Q: An isoleucine on one of the target's strands presents its greasy side chain to the binder, close to a stretch of lysines. What are the two proteins?

A: The target is a type II toxin-antitoxin system MqsR family toxin from the Terrabacteria group, and its partner is an 80-residue minibinder. The structures and outcomes here are all computed, by predicting each complex and assessing its interface.

Q: Here is the target: MGFKSPIQEVERFLNTLQAVMGDPAFNVESDFILISKRKPPEEEYYSTPFTLLDLEFDVSDVVACIRSLSVGDYSETLFDKDNEQPPLLFVFGVNVKGKKVYIKVKVKQRLQAVVLCVSFHYARYRMNHPYR

And here is the starting binder: GMTPEEAYQEAMARLLEMFDRGASLQELANFTWDFLAENLPDLSSSVDDFAGSYEPDEPLQELFLEVFESFLDEIDAREQ

The predicted pose of the binder on its target:
């Protein structure tokens, strides 16, 4: 169950994401990680492998989607249990070729920041966009 | 079965070993997710709460982040 971050927090996250992915040192092969979420056969449509295959997307297409995220795409924020403060896990939904794609992304700060795309798959349910 | 703490410790040991053998961060992340999903089936269930949630929190993804981010911190501390 997620919550709604203030719009300023979403803007701050997107500014960070764009700065990391726009840095000349950013290398997709080492600094962008996509988790391939598999599903049982009855839910395969909402899996990462099916989504990428159906969209005919490779990793560079996923990166392009993430670079283009806007505040209007924002849906909700997730965080660790046990009353933890950030790091925040931000959820976005975008229409790609007429289908809603559920995107869950985080930036891990380190000497070379890593963009972790924890989810990239067709949305099972209608998504709410509080700032659209 | 394996407890989340046991899975954490085993995943960390395997990640460091794979890293020392030259695995890429993507390969290490894939291993971490798959290992946790396979060994913690109660956490790997896709739970869709349709009563006001579009995709619920996944305990598996929370543990994945704990493991993988701790691993990244560890290799950064090693300078290699």
């Amino acid at each position: 169950m997620g919550f709604k971050s203030p719009i300023q927090e979403v803007e701050r996250f997107l500014n960070t994401l764009q700065a990391v992915m726009g840095d000349p040192a950013f290398n997709v092969e080492s600094d962008f990680i996509l988790i391939s979420k598999r599903k049982p056969p009855e839910e395969e449509y909402y899996s990462t492998p099916f989504t990428l295959l159906d969209l005919e997307f490779d990793v560079s297409d996923v990166v392009a989607c993430i670079r283009s995220l806007s505040v209007g795409d924002y849906s909700e924020t997730l965080f660790d249990k046990d009353n933890e403060q950030p790091p925040l896990l931000f959820v976005f939904g975008v229409n790609v070729k007429g289908k809603k794609v559920y995107i869950k992304v985080k930036v891990k700060q380190r000497l070379q920041a890593v963009v972790l795309c924890v989810s990239f798959h067709y949305a099972r349910y209608r998504m709410n966009h509080p700032y659209r | 079965g394996m407890t989340p703490e046991e899975a954490y410790q085993e995943a960390m040991a395997r990640l460091l070993e794979m890293f020392d053998r030259g695995a890429s961060l993507q390969e290490l992340a894939n291993f971490t997710w798959d290992f946790l999903a396979e060994n913690l089936p109660d956490l790997s269930s896709s739970v869709d709460d349709f009563a006001g949630s579009y995709e619920p929190d996944e305990p598996l993804q929370e543990l994945f982040l704990e493991v993988f981010e701790s691993f990244l911190d560890e290799i950064d501390a090693r300078e290699q």

How do they meet?

A: The binder's helix 2 lies against that isoleucine, Ile33, while helix 3 crosses the target's strands and the loop between the helices reaches toward the target's Tyr125. Each design is compared with the reference, the best so far, beginning with this starting binder.

Q: What comes of S46L/E55F/I75Y?

A: A predicted loss. In the binder's loop, Glu55 packs against the target's Tyr102 and hydrogen-bonds to His121, whereas Phe55 finds no lasting partner. Leu46 gains packing on the target's Pro40, and Tyr75 in helix 3 only grazes Arg110, as isoleucine does. The missing polar contact is a plausible cause.

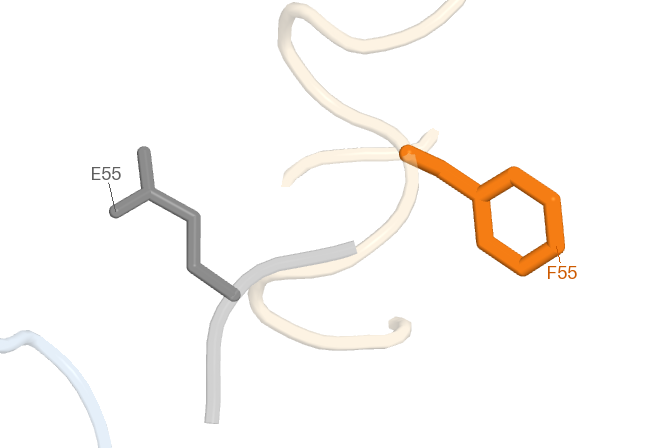
E55F with the old binder laid onto the new pose, the old side chain gray and the new orange; target residues, blue in close-ups, are too distant to appear. Dashes in these pictures mark polar contacts in a single prediction; only those that persist from model to model count as bonds in the text.

Q: And L25I/Y54H/Q61N?

A: The calculation rates it about level, so the reference stays. Ile25 in helix 2 settles against the target's Ile33, and loop residue His54 makes only glancing contacts. In helix 3, the shorter Asn61 keeps its hydrogen bond to the target's Lys37 but loses Lys104, which pairs with the binder's Glu58 instead. These changes may cancel.

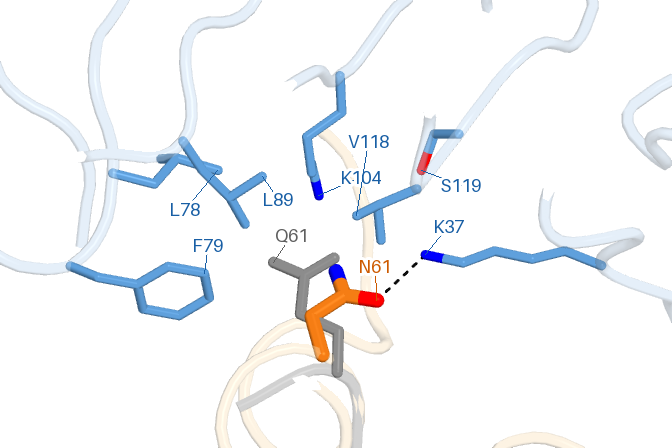
Q61N near the target's Lys37, Lys104 and Val118.

Q: How does L25W/F68V fare?

A: It is less likely to bind, by the model. Phe68 in helix 3 rests on the target's Ile33 and Leu116, which the small valine hardly reaches. Trp25 adds packing and a backbone hydrogen bond at the target's Ser30, apparently too little to replace that hydrophobic cover.

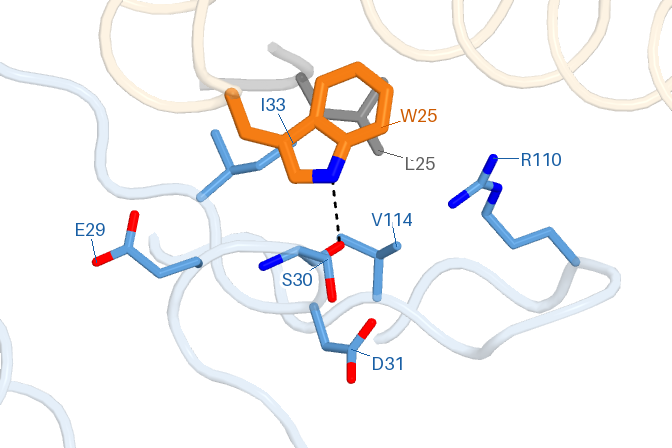
L25W beside the target's Ser30, Ile33 and Val114.

Q: What about E62K/E69Q/I75T, all in helix 3?

A: The calculation strongly disfavors it. Glu69 forms salt bridges with the target's Lys106 and Lys108, and neutral glutamine keeps only a hydrogen bond and some packing. Lys62 pairs with the target's Asp80, while Thr75 stays peripheral. The pose shifts and the binder's Phe68 leaves Leu116, so the lost charge may be only part of the cause.

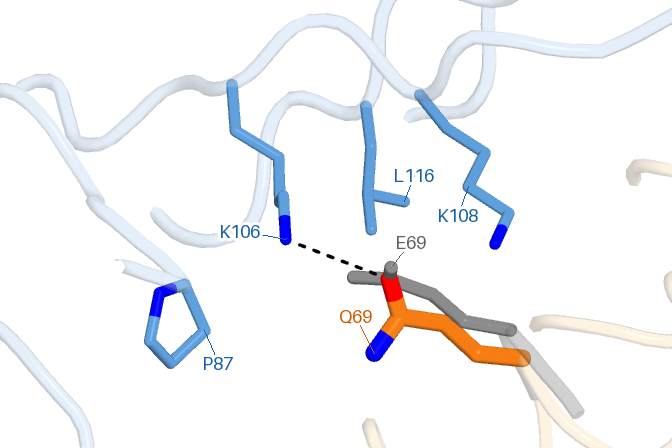
E69Q facing the target's Lys106 and Lys108.

Q: What happens with Y54F/F68M/E69P?

A: This is a predicted loss. Pro69 cannot form salt bridges and may strain helix 3, while Met68 just brushes the target's Ile33 and misses Leu116. Phe54 in the loop contributes little, like the tyrosine it replaces.

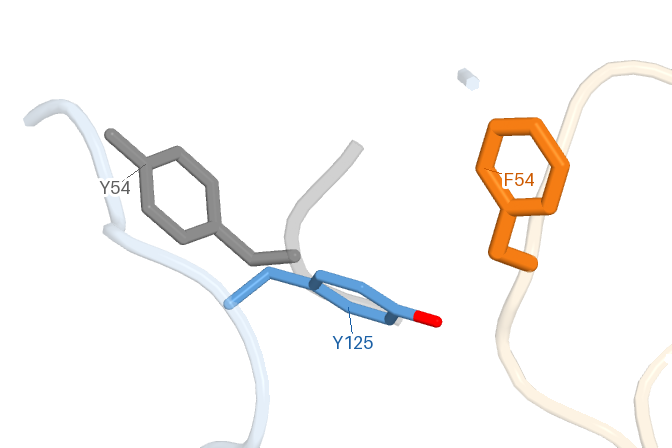
Y54F near the target's Tyr125, with the old binder laid onto the new pose.

Q: And A29N/E58A/E62M?

A: Binding is much less likely, by the model. Ala58 in helix 3 gives up the salt bridge to the target's Lys37. Asn29 in helix 2 adds a hydrogen bond to the backbone of the target's Leu34, and Met62 packs on Asp80 and Leu89. However, the pose shifts and the binder's Phe68 comes off Leu116, so new contacts may come at the expense of better ones.

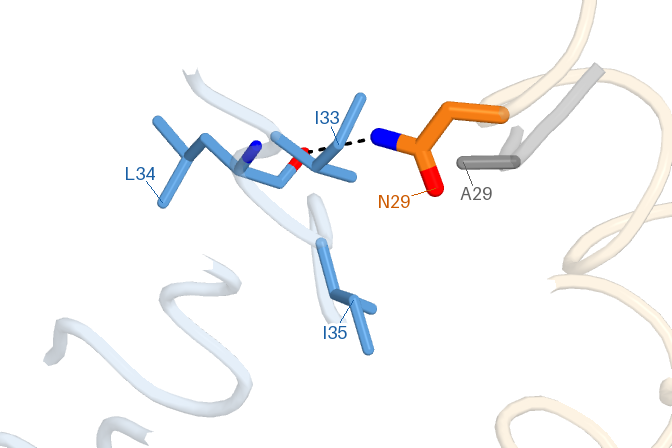
A29N alongside the target's Ile33, Leu34 and Ile35.

Q: What does D49A/E55D/E74R do?

A: It is favored by the calculation and becomes the reference. As the pose shifts, Asp55 trades contacts with the target's Tyr102 and His121 for salt bridges to Lys37 and Lys104. Position 49 in the loop and position 74 in helix 3 have no stable partner before or after. The shorter acid is the likeliest contributor, though no design isolates it.

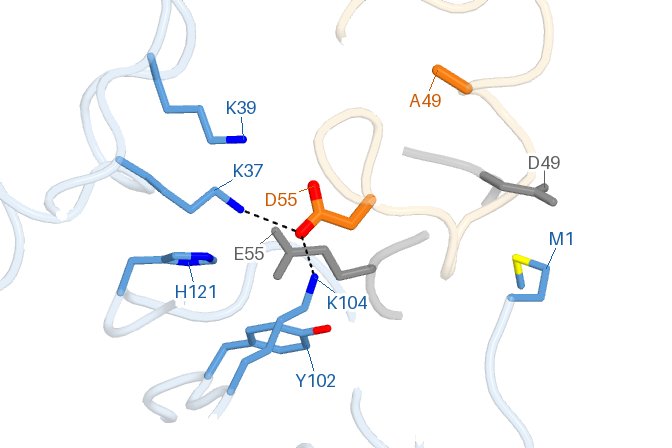
E55D and D49A, with the target's Lys37, Tyr102, Lys104 and His121.

Q: From there, what about D55T/E58F/I75M?

A: The model predicts a loss. Thr55 forfeits the salt bridges to the target's Lys37 and Lys104. Phe58 still packs on the target's Leu78 but cannot keep glutamate's hydrogen bond to the Met1 backbone, and Met75 touches nothing consistently. Removing acids probably suits this lysine-rich patch poorly.

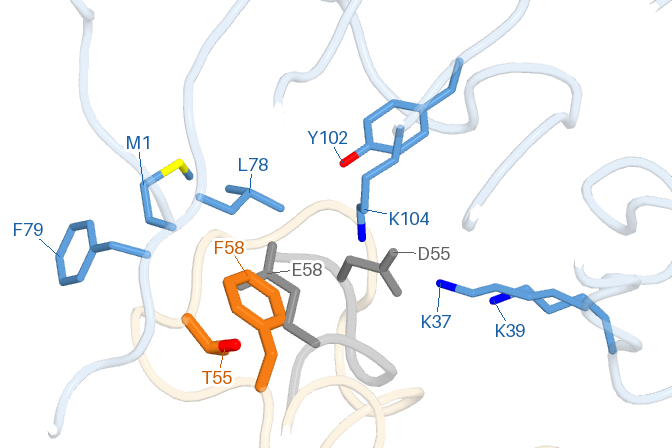
E58F and D55T near the target's Lys37, Leu78 and Lys104.

Q: How about S53Y/I75W/D76W?

A: It is heavily disfavored by the calculation. Asp76, late in helix 3, forms a salt bridge with the target's Arg110, whereas tryptophan merely packs there. Tyr53 in the loop and Trp75 find no partner, and the binder's Leu72 loses its packing on Arg110. Aromatic bulk seems a poor exchange for the charge pair.

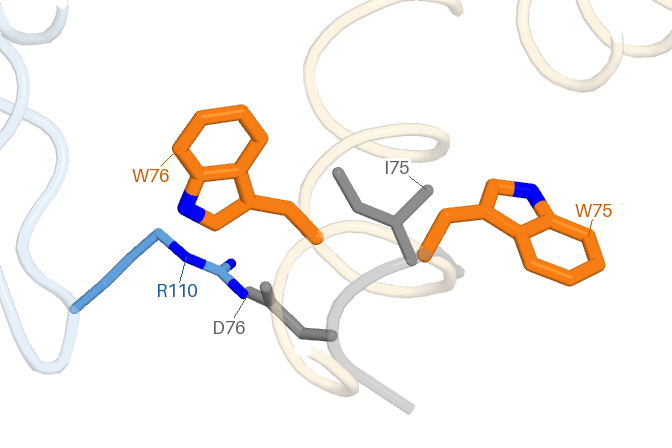
D76W and I75W by the target's Arg110, with the old binder laid onto the new pose.

Q: And W33Y/F50R?

A: A predicted gain, and both substitutions carry forward. In helix 2, Trp33 packs on the target's Ile35, while Tyr33 reaches Lys37 as well. Loop position 50 has no regular contact with either side chain. The binder's Gln61 also gains packing on the target's Phe79, and Glu62 a hydrogen bond to Asn83, so the smaller ring may help the helices settle.

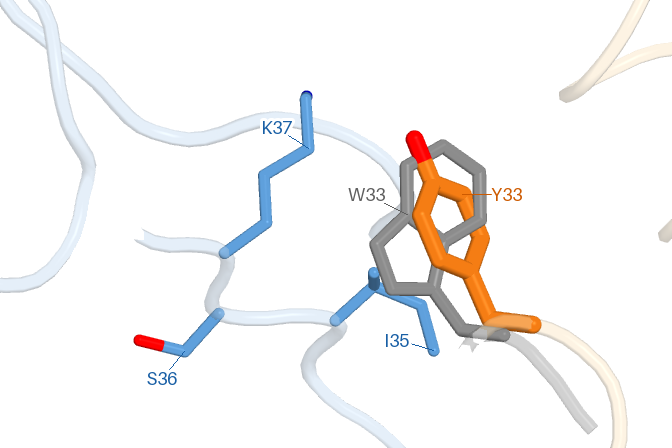
W33Y against the target's Ile35, Ser36 and Lys37.

Q: What is the result of L25A/S53D/F64Y?

A: The predicted loss is large. Asp53 gains hydrogen bonds around the target's Ser75 and Met127 but sits near Glu76, a like charge. Tyr64 in helix 3 keeps phenylalanine's contact with the target's Ile35 and adds Val118. Ala25 packs on Ser30, while the binder's Gln26 slips off Ile33. Repulsion may contribute, but the contacts do not explain so large a drop.

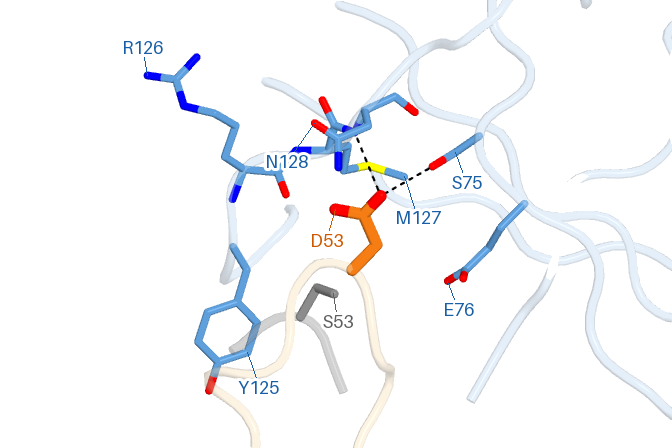
S53D among the target's Ser75, Glu76 and Met127.

Q: What about G52A/Q61R/E69R?

A: This design is far less likely to bind, by the model, which cannot place it with confidence. In the reference, Gln61 hydrogen-bonds to the target's Lys104 and Ser119, and Glu69 pairs with Lys106 and Lys108. Arginines would bring positive charge to those lysines, and Ala52 may restrict the loop, but without a reliable pose these are inferences.

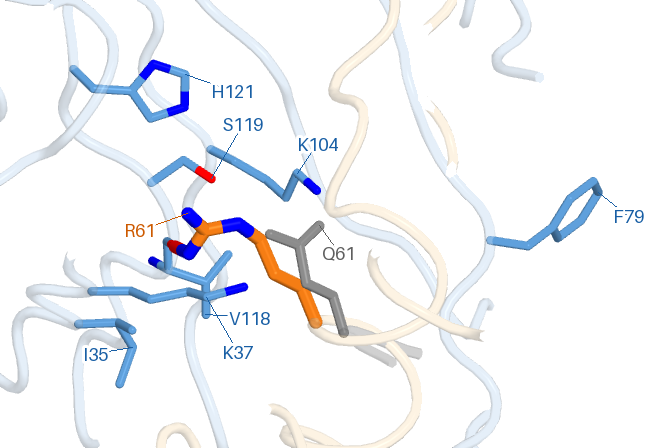
Q61R near the target's Lys37, Lys104 and Ser119.

Q: And Q26R/L65V/D76E?

A: The calculation disfavors it. Arg26 in helix 2 abandons the target's Ile33 and Leu34 backbone for Glu29 and nearby backbone atoms. Val65 in helix 3 keeps the target's Pro87 and Lys106 but falls short of Phe79 and Leu89. Glu76 preserves the salt bridge to Arg110, which makes the other substitutions likelier causes.

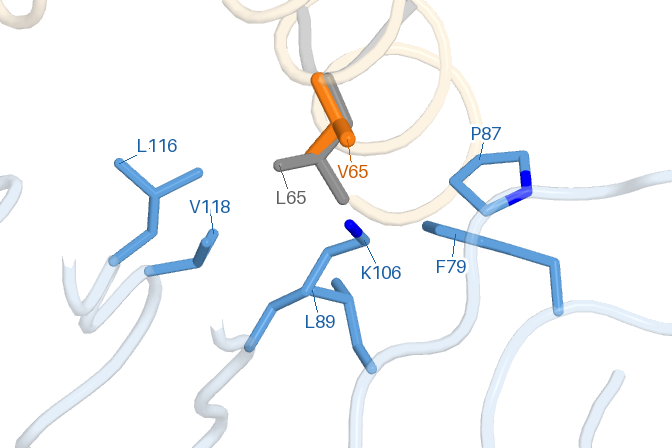
L65V facing the target's Phe79, Pro87, Leu89 and Lys106.

Q: How does Q26L/L65M/D73Q turn out?

A: It brings a steep predicted loss. Leu26 lacks the amide that bonds to the backbone of the target's Leu34, and Gln73 in helix 3 drops the salt bridge to Lys108. Met65 exchanges the target's Phe79 and Pro87 for Leu116. The lost polar anchors probably matter, though their shares are unknown.

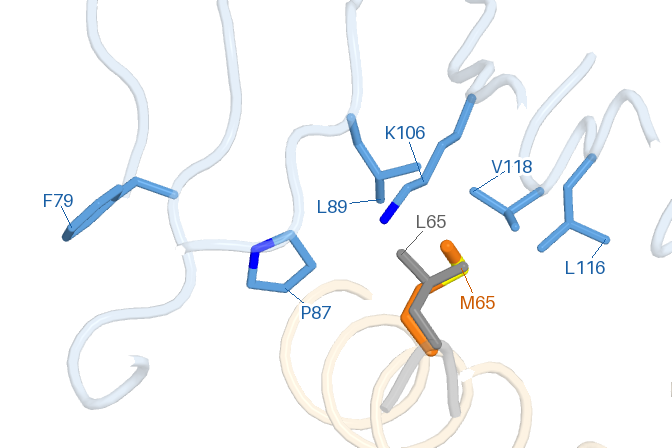
L65M near the target's Leu89, Lys106 and Leu116.

Q: What about D57A/E58G/L72M?

A: Binding becomes less likely, by the model. Ala57, at the loop's end, loses the salt bridge to the target's Lys37, and Gly58 loses contact with Met1, Leu78 and Phe79. Met72 in helix 3 packs on the target's Lys108 and Arg110 just as leucine does. The pose shifts, plausibly because the start of helix 3 is less well held.

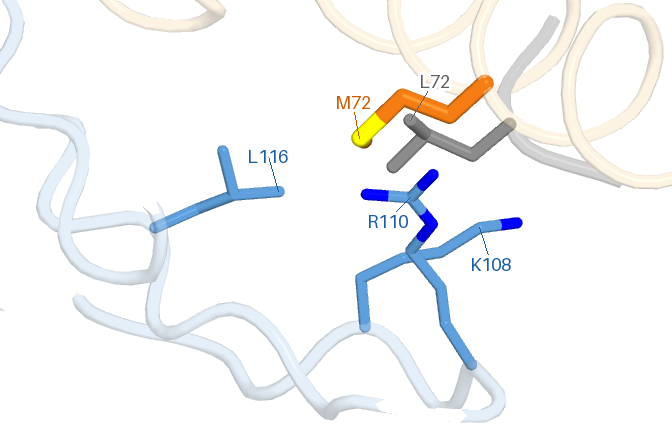
L72M beside the target's Lys108, Arg110 and Leu116.

Q: And N30P/E62Q/E69D?

A: It is disfavored by the calculation, although Asp69 keeps the salt bridges to the target's Lys106 and Lys108. Gln62 retains the target's Phe79 but loses Pro87 and Asn83. Pro30 makes little contact, like the asparagine before it, yet may distort helix 2, since the binder's Gln26 leaves Ile33 and Leu34 and its Tyr33 leaves Lys37.

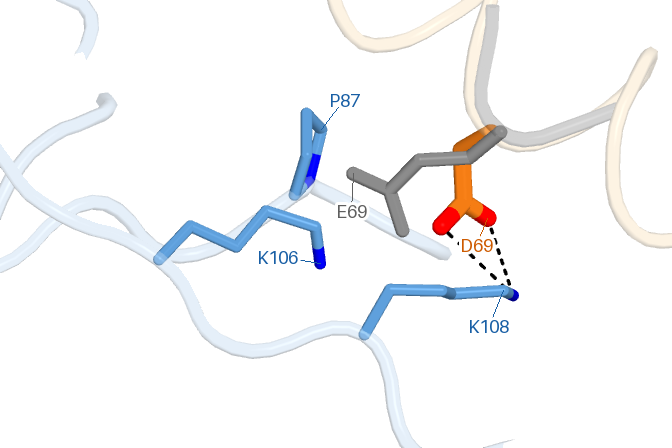
E69D with the target's Pro87, Lys106 and Lys108.

Q: What comes of A29L/E69D/D76N?

A: A large predicted loss, with no dependable pose. Leucine may crowd the spot where Ala29 meets the target's Ile33, and Asn76 removes the charge that pairs with Arg110. Asp69 keeps its salt bridges in the previous design, so it seems less suspect, but there are no reliable contacts to check.

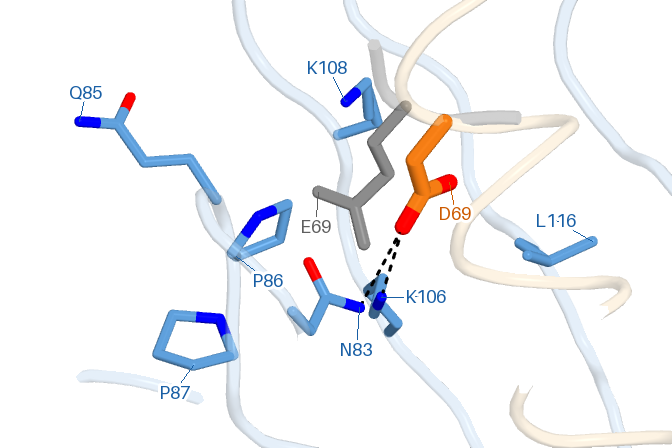
E69D near the target's Lys106, Lys108 and Leu116.

Q: How does Y54Q/P56K/S70A fare?

A: It is more likely to bind, by the model, and becomes the reference. Tyr54 packs only on the target's Met1, whereas Gln54 lies against Tyr102, Ala123 and Tyr125 and hydrogen-bonds to the backbone of Arg124 and Tyr125. Its own backbone bonds to the target's Lys39. Lys56 pairs with the target's Glu43, where proline has no partner, and position 70 in helix 3 stays out of contact. The binder's Asp55 gains Lys39, Ser119 and His121, suggesting that the loop seats better as a whole.

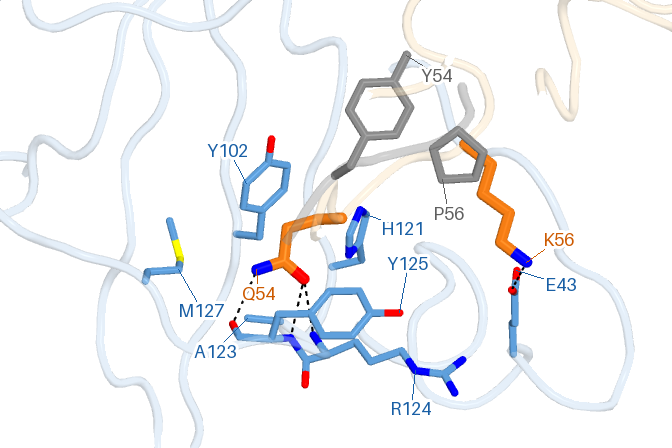
Y54Q and P56K near the target's Glu43, Tyr102, Arg124 and Tyr125, with the old binder laid onto the new pose.

Q: Which design is best overall?

A: That one, carrying W33Y/D49A/F50R/Y54Q/E55D/P56K/S70A/E74R. The calculation favors it strongly over the start, and its predicted interface is confident. Its Arg50 now also pairs with the target's Glu76.

The final sequence is: GMTPEEAYQEAMARLLEMFDRGASLQELANFTYDFLAENLPDLSSSVDARAGSQDKDEPLQELFLEVFEAFLDRIDAREQ

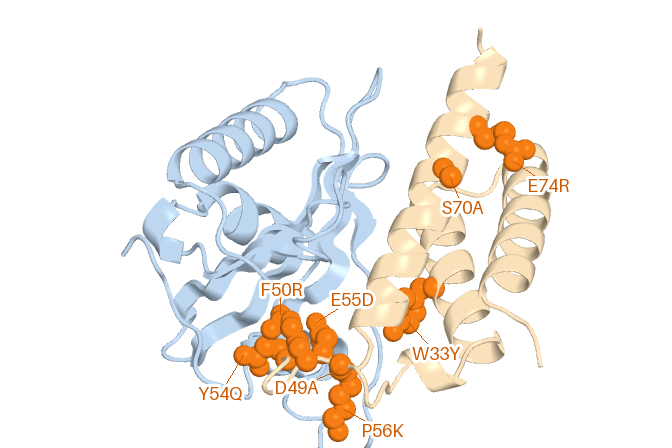
The final complex, with the target pale blue, the binder pale orange and side chains that differ from the start as orange spheres.

Q: What does this target want from a binder?

A: The predictions favor hydrophobic cover on its strands, edged by acids. On the binder, that means Phe68 over Ile33 and Leu116, Leu65 on Leu89, Phe64 and Tyr33 on Ile35, and a small Ala29 against Ile33. Acids at binder positions 55, 57 and 58 meet the target's Lys37, Lys39 and Lys104, while those at 69, 73 and 76 meet Lys106, Lys108 and Arg110. The binder's glutamines at 26, 54 and 61 supply hydrogen bonds, and its basic residues at 50 and 56 face the target's Glu76 and Glu43.

The predictions argue against neutralizing or reversing those acids, shrinking the side chains at 65 or 68, enlarging Ala29, or putting proline within the contacting helices. Because substitutions come in groups, these patterns are firmer than the credit for any single one.